Substitutions in a nanobody against a beta-galactosidase domain

The target is the C-terminal domain of beta-galactosidase from Pediococcus pentosaceus: MDKYSLRDSQIPFENTDAHLSVQVRQDERQKYYFITNYTDNKQIALFKDSYTEMLSGNSLNGSTTLEPYQVIVATKD

The starting nanobody, numbered sequentially along its chain: EVQLVESGGGLVQAGESLRLSCAASGSISEFTYMGWYRQPPGKQREGVAAILIGGYILYAESVKGRFAISKANAKNTVYLQMNSLRPEDTAVYYCKVKNRGIWYWGQGTQVTVSS

Here is the predicted structure of the unmutated complex.
């Protein structure tokens, strides 16, 4: 049984010091990452791996800018 | 297998409202995703609204405050209430769901908004 570190399994981006909130919502069927910029300033998420933004279908696989108060909902590819 | 049938499209004037329905052949309480997409003339299909697991709802920025997605489990139906319609909302609207890991699309319903 593999044991994932908190950083590997619950934080989808490398720059954990960014002013971004991460919440994981999942059940046995699906896992979603809710990433929120809770500040008045743009924030950048440096995604570790390939993710897909829900609804839009955009790929999230590198530097992604979140506008003030923007929420990104993503699933890992 | 899930079958999806959209209805409620039509021709309306700017500022009017329409409600789209997506009737499903299975129990929608088991779906992990229920969404509406649209394809404007000459453009790529784009996401409009979705209901995720846990009841979390997403909207495209262009429709926030005007459109509302909902569902009625007893009727196995997903709805899209479209208020304050604009000519740029003109598109074929599609229902998309995920059941037991499989994605299903409806056939689409035309919405045309004249100025």
């Amino acid at each position: 049984m593999d044991k994932y570190s908190l950083r590997d399994s619950q934080i989808p981006f490398e720059n954990t010091d960014a002013h971004l909130s991460v919440q994981v919502r999942q059940d046995e069927r699906q896992k979603y990452y809710f990433i929120t910029n809770y500040t008045d300033n743009k924030q950048i998420a440096l995604f570790k791996d390939s993710y897909t933004e829900m609804l839009s279908g955009n790929s999230l696989n590198g530097s992604t800018t979140l506008e003030p108060y923007q929420v990104i909902v993503a699933t890992k590819d | 297998e899930v079958q999806l049938v959209e209805s409620g499209g039509g021709l309306v004037q700017a500022g009017e409202s329409l409600r789209l329905s997506c009737a499903a052949s299975g129990s929608i309480s088991e779906f992990t995703y229920m969404g509406w997409y649209r394809q404007p003339p000459g453009k790529q299909r784009e996401g409009v609204a979705a209901i995720l697991i846990g009841g979390y709802i997403l909207y495209a920025e262009s429709v926030k405050g005007r459109f509302a997605i909902s569902k009625a489990n007893a009727k196995n139906t997903v709805y899209l209430q479209m208020n304050s319609l604009r000519p740029e909302d003109t598109a074929v609207y599609y229902c998309k769901v995920k059941n037991r890991g499989i994605w299903y699309w409806g056939q689409g319903t035309q919405v045309t908004v004249s100025s």

All structures and effects described here come from computation, and none has been measured in an experiment.

The first trial is Y33M in the nanobody's CDR1, and predicted binding is weaker. The tyrosine rests against target M54, whereas the methionine variant cannot be placed reliably. A flexible chain may be a poor replacement for a broad, rigid ring.

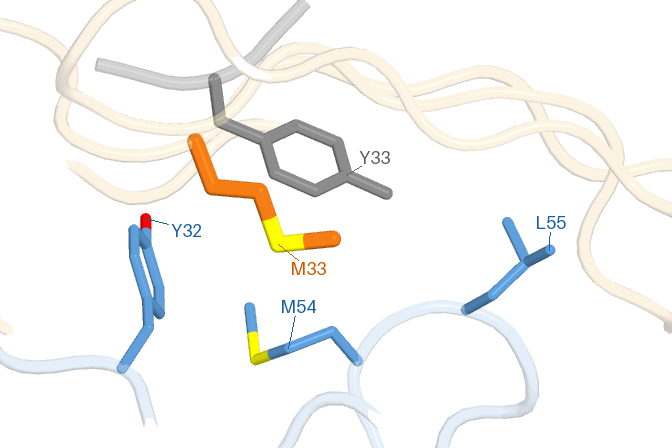
Y33M near target Y32, M54 and L55, with the old side chain gray, the new one orange and target residues blue. Only one of the repeated predictions is pictured each time, with dashes for its possible hydrogen bonds; a bond that most other predictions lack is treated as absent in the text.

E30L+A50E, again made in the starting design, is expected to hurt. In CDR1, E30 makes a backbone hydrogen bond with target R29, and in CDR2, A50 grazes target L55. The variant's position is uncertain. An acid beside leucine could be costly, but the two effects cannot be separated.

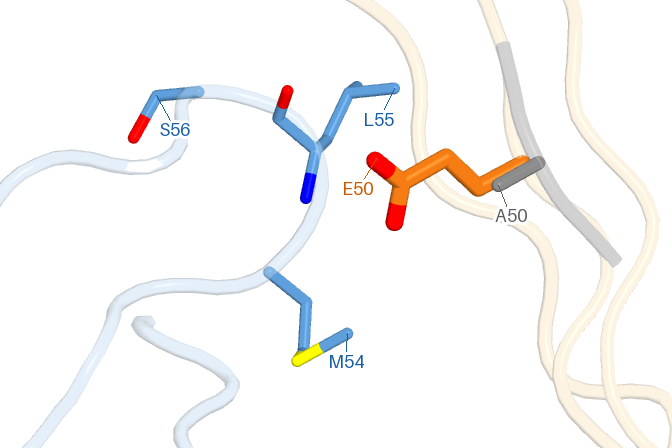
A50E, overlaid on the earlier pose, near target M54, L55 and S56.

Y59W in CDR2 is predicted to be harmless but no improvement. Either ring only brushes target L55, so the position seems peripheral, and the parent is kept.

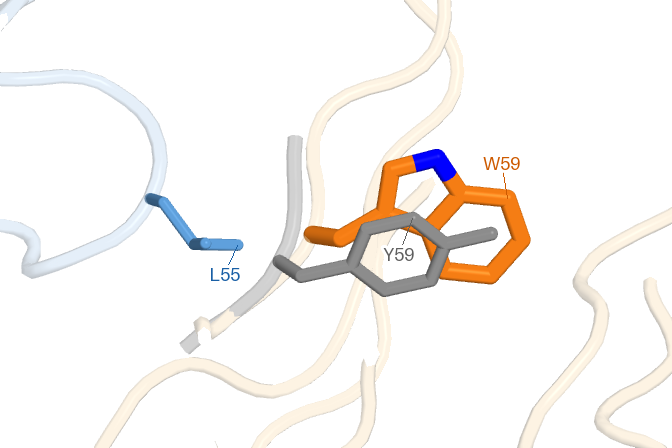
Y59W beside target L55.

With Y56H, also in CDR2, predicted binding is weaker. The tyrosine lies against target F34, and no dependable pose emerges with histidine. Its smaller, more polar ring probably suits this hydrophobic surface less well.

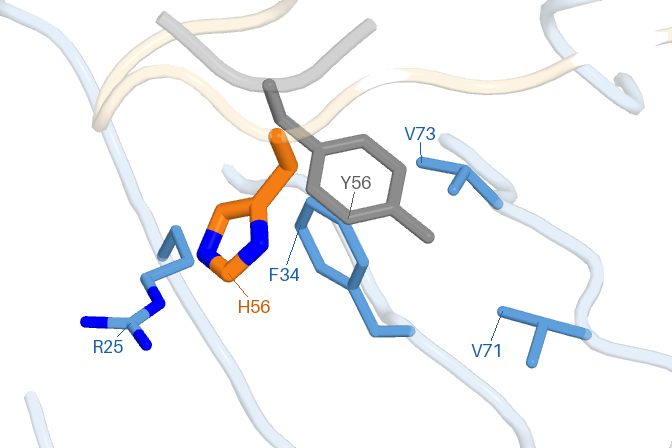
Y56H near target R25, F34, V71 and V73.

L58Y is predicted to be harmful. This CDR2 leucine contacts target L55 and V73, and the tyrosine variant has no clear placement. A bulky ring may be hard to fit here.

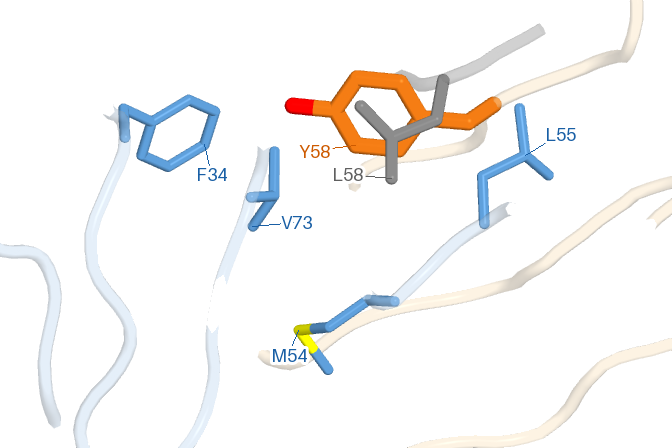
L58Y near target F34, M54, L55 and V73.

The CDR2 pair L52R+I53M is expected to hurt. L52 leans on target Y32, and I53 on target Q26, Q30 and Y32. Trading these branched hydrophobic groups for long, flexible ones, one of them charged, may loosen the fit, but the variant's pose is too uncertain to tell.

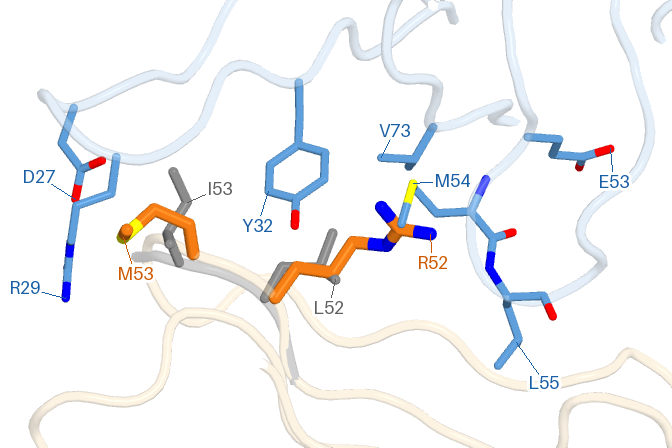
L52R+I53M, overlaid on the earlier pose, near target D27, Y32, M54 and V73.

L52I makes predicted binding stronger and becomes the parent. The side chain moves from target Y32 to target F34 and V73, while binder L58 loses contact with V73. Binder T32 now touches and hydrogen-bonds to target D27, and binder I53 reaches target R25. Isoleucine branches closer to the backbone than leucine, and that shape apparently seats CDR2 better on the target's hydrophobic strand residues.

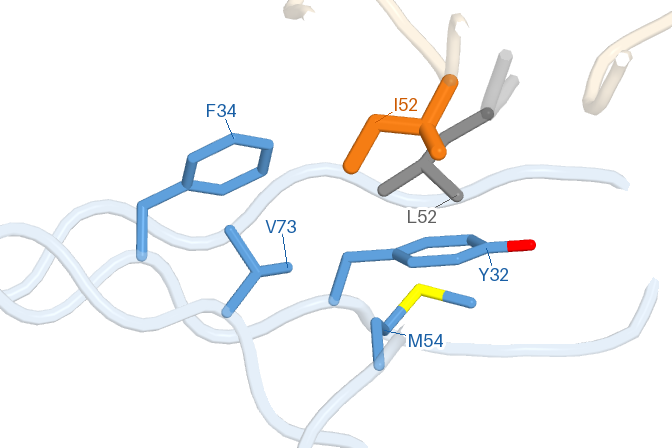
L52I near target Y32, F34, M54 and V73.

For T32S+I53L, predicted binding is much weaker. In the parent, T32 of CDR1 engages target D27, and I53 spans target R25, Q26, D27, Y32 and F34. Serine keeps the hydroxyl but drops a methyl, and leucine moves a branch. Either could spoil close packing, though the variant gives no trustworthy pose to inspect.

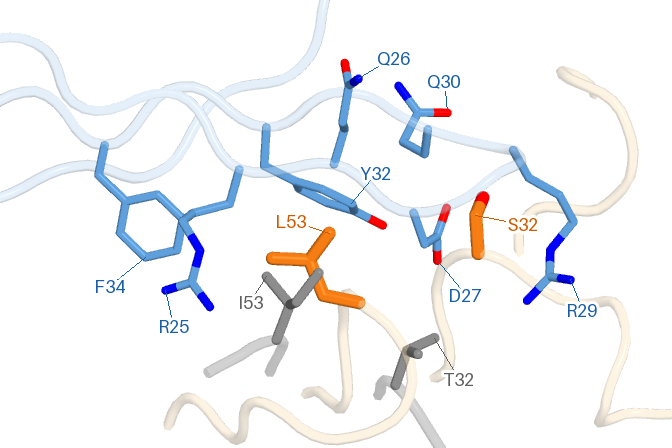
T32S+I53L near target R25, D27, Y32 and F34.

Y33G+Y56F is expected to hurt badly. The parent's Y33 covers target M54, and its Y56 lies across target F34, V71 and V73. The variant cannot be positioned with confidence. Losing a whole ring to glycine is chemically more drastic than losing a hydroxyl, but this pair does not isolate the cause.

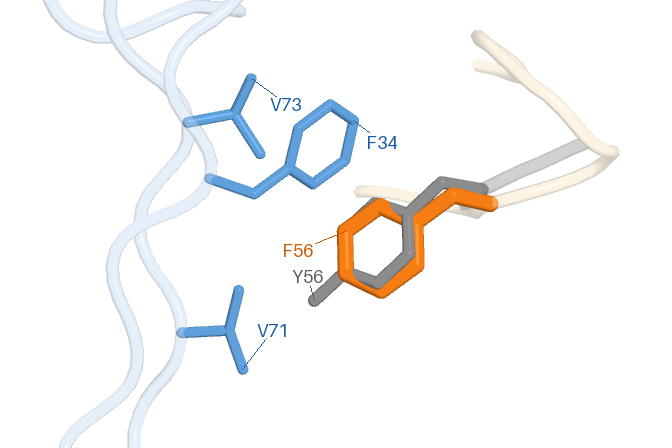
Y56F, overlaid on the earlier pose, near target F34, V71 and V73.

K98L in CDR3 is predicted to be very harmful. The lysine forms a salt bridge with target D27 and a hydrogen bond with target Q30. Leucine can make neither, and the complex becomes poorly defined, suggesting that this parent depends on those polar links.

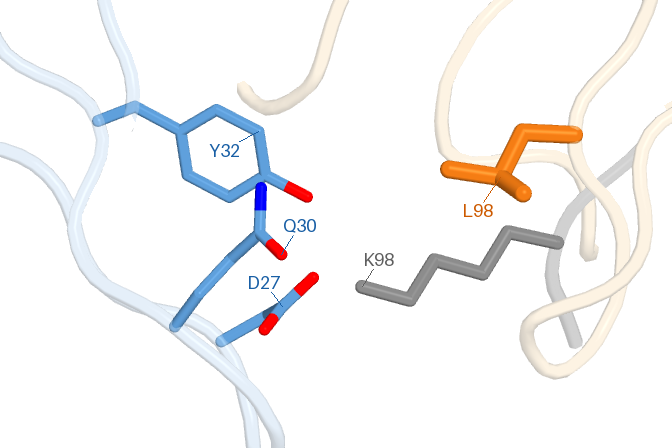
K98L near target D27, Q30 and Y32.

I53L+Y56F gives weaker predicted binding. F56 keeps the tyrosine's contacts with target F34, V71 and V73, but L53 retreats from target D27 and F34. Binder I52 also leaves F34, and binder K98 loses its hydrogen bond to target Q30. Binder L58 trades target M54 for V73, and binder G101 gains a backbone hydrogen bond with target E28. Thinner packing around F34 is a plausible cost, although neither substitution is tested alone here.

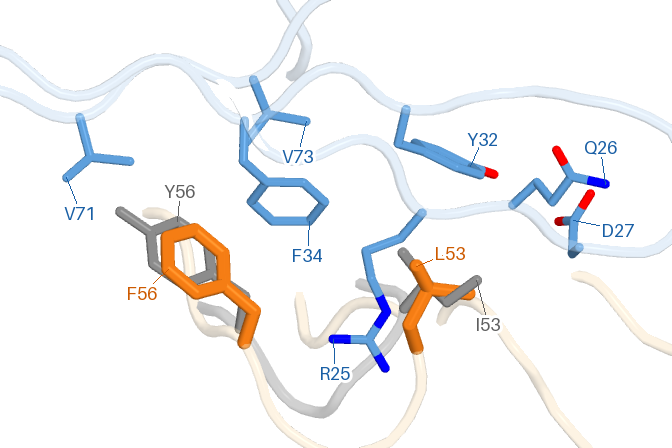
I53L+Y56F near target R25, D27, Y32, F34, V71 and V73.

With T32W+Y59V, predicted binding is far weaker, and no reliable pose is found. Tryptophan replaces the small threonine that hydrogen-bonds to target D27, while valine replaces a tyrosine at the fringe of target L55. Crowding near D27 is a reasonable but untested explanation.

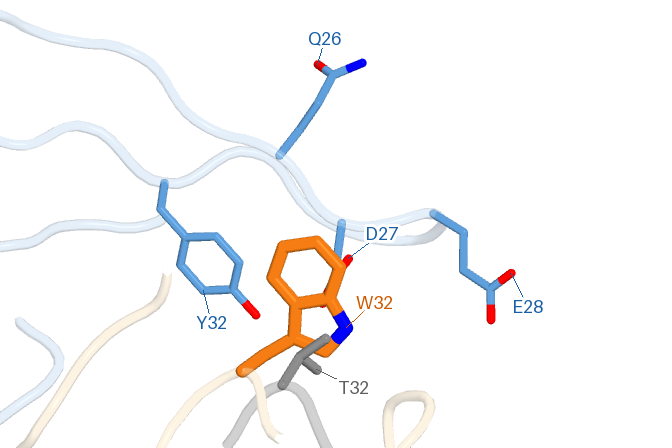
T32W near target Q26, D27, E28 and Y32.

L58Q+K98L is predicted to be helpful and is carried forward. Position 58 exchanges its packing against target M54 and L55 for a hydrogen bond to the backbone of target V71. L98 gives up the lysine's links to target D27 and Q30 and settles against target Y32. Binder Y33 and framework Y37 gain hydrogen bonds to the backbone of target M54, binder T32 switches its hydrogen bond from target D27 to Y32, and binder I52 leaves target F34.

K98L alone was predicted to be very harmful in the same parent, so context matters. The glutamine's amide may anchor a shifted arrangement that accommodates the leucine, though L58Q is never tried by itself.

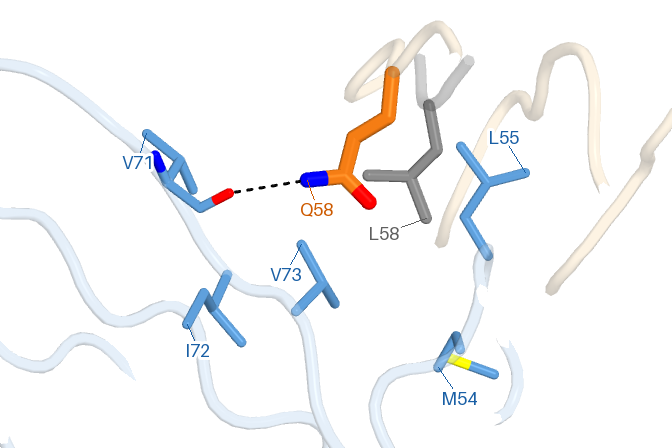
L58Q near target M54, L55, V71, I72 and V73.

I53L on its own is expected to hurt. Leucine still contacts target R25, Y32 and F34, but loses target Q26 and D27 and the backbone hydrogen bond with R25. Binder Y33 also loses its hydrogen bond to target M54, and binder L98 parts from target Y32. In this parent, isoleucine's shape seems to support contacts well beyond its own.

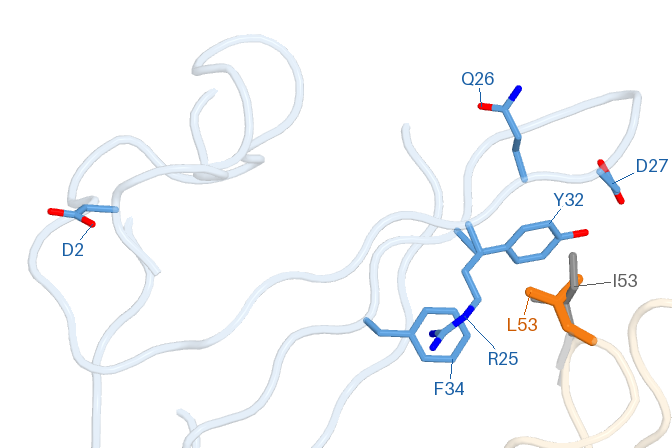
I53L near target R25, Q26, D27, Y32 and F34.

A50K+L98M leaves predicted binding much weaker and the pose unresolved. It puts a long, charged side chain where alanine skims target L55, and a more flexible one where leucine meets target Y32. Both charges tried at binder position 50 have fared poorly, although each came with another substitution.

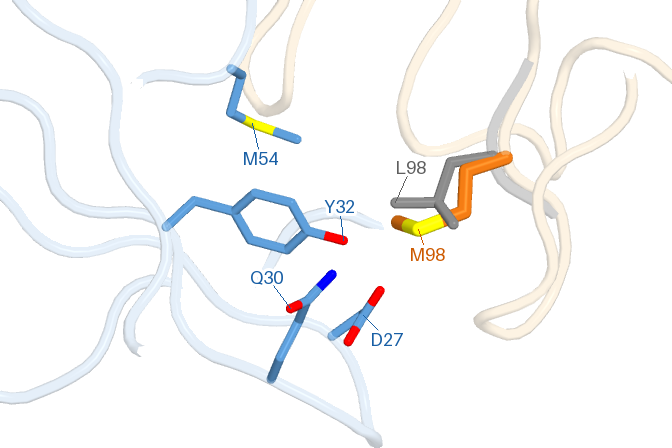
L98M, overlaid on the earlier pose, near target D27, Q30, Y32 and M54.

W103Y in CDR3 is expected to help, and this variant becomes the parent. The tryptophan presses against target M54, while the smaller tyrosine hardly reaches it. The contacts do not explain the gain.

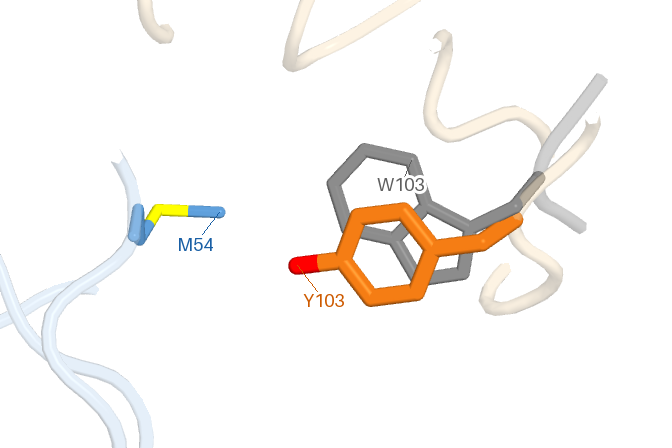
W103Y beside target M54.

With I53L+G55D in CDR2, predicted binding is stronger, and both are kept. L53 retains target R25, Y32 and F34 but loses target Q26, and binder L98 moves off target Y32. Binder G55 had no stable contact, whereas D55 forms a salt bridge with target R25. Since I53L alone was expected to hurt in an earlier parent, the new charge pair is the likelier source of the gain, but G55D is not isolated.

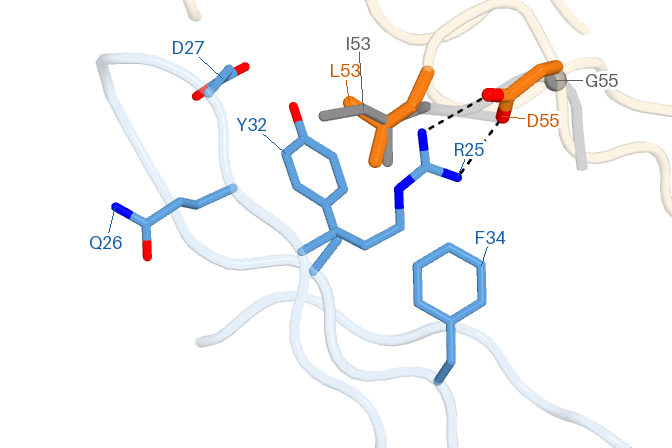
I53L+G55D near target R25, Q26, D27, Y32 and F34.

That design is the best overall, with a confidently modelled interface and far stronger predicted binding than the start. It carries L52I, I53L, G55D, L58Q, K98L and W103Y: EVQLVESGGGLVQAGESLRLSCAASGSISEFTYMGWYRQPPGKQREGVAAIILGDYIQYAESVKGRFAISKANAKNTVYLQMNSLRPEDTAVYYCKVLNRGIYYWGQGTQVTVSS

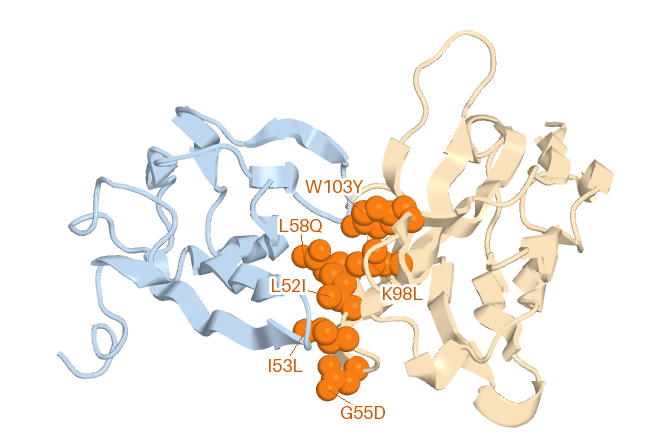
The final complex, with the target pale blue, the binder pale orange and side chains that differ from the start as orange spheres.

The predictions favor a binder that covers the target's Y32, F34, V71 and V73 with well-fitted hydrophobic side chains. On the nanobody, that means isoleucine at 52, a branched hydrophobic residue at 53 and tyrosine at 56. Leucine at 53 is favored only alongside aspartate at 55, which pairs with target R25.

Around this core, the predictions favor hydrogen bonds to the target's backbone: from binder Q58 to V71, Y33 to M54, and Y37 to M54 and L55. Binder T32 fits against target D27 and hydrogen-bonds to target Y32. Binder R100 adds packing and a backbone hydrogen bond with target R29, though their like charges lie close together. Tyrosine is preferred to tryptophan at binder position 103, for no evident reason.

The predictions argue against replacing the nanobody's Y33 with methionine, putting histidine at 56 or tyrosine at 58, and swapping K98 for leucine without Q58. Charges at binder positions 50 and 52 and changes of size at 32 also look unfavorable, although that evidence comes only from paired substitutions.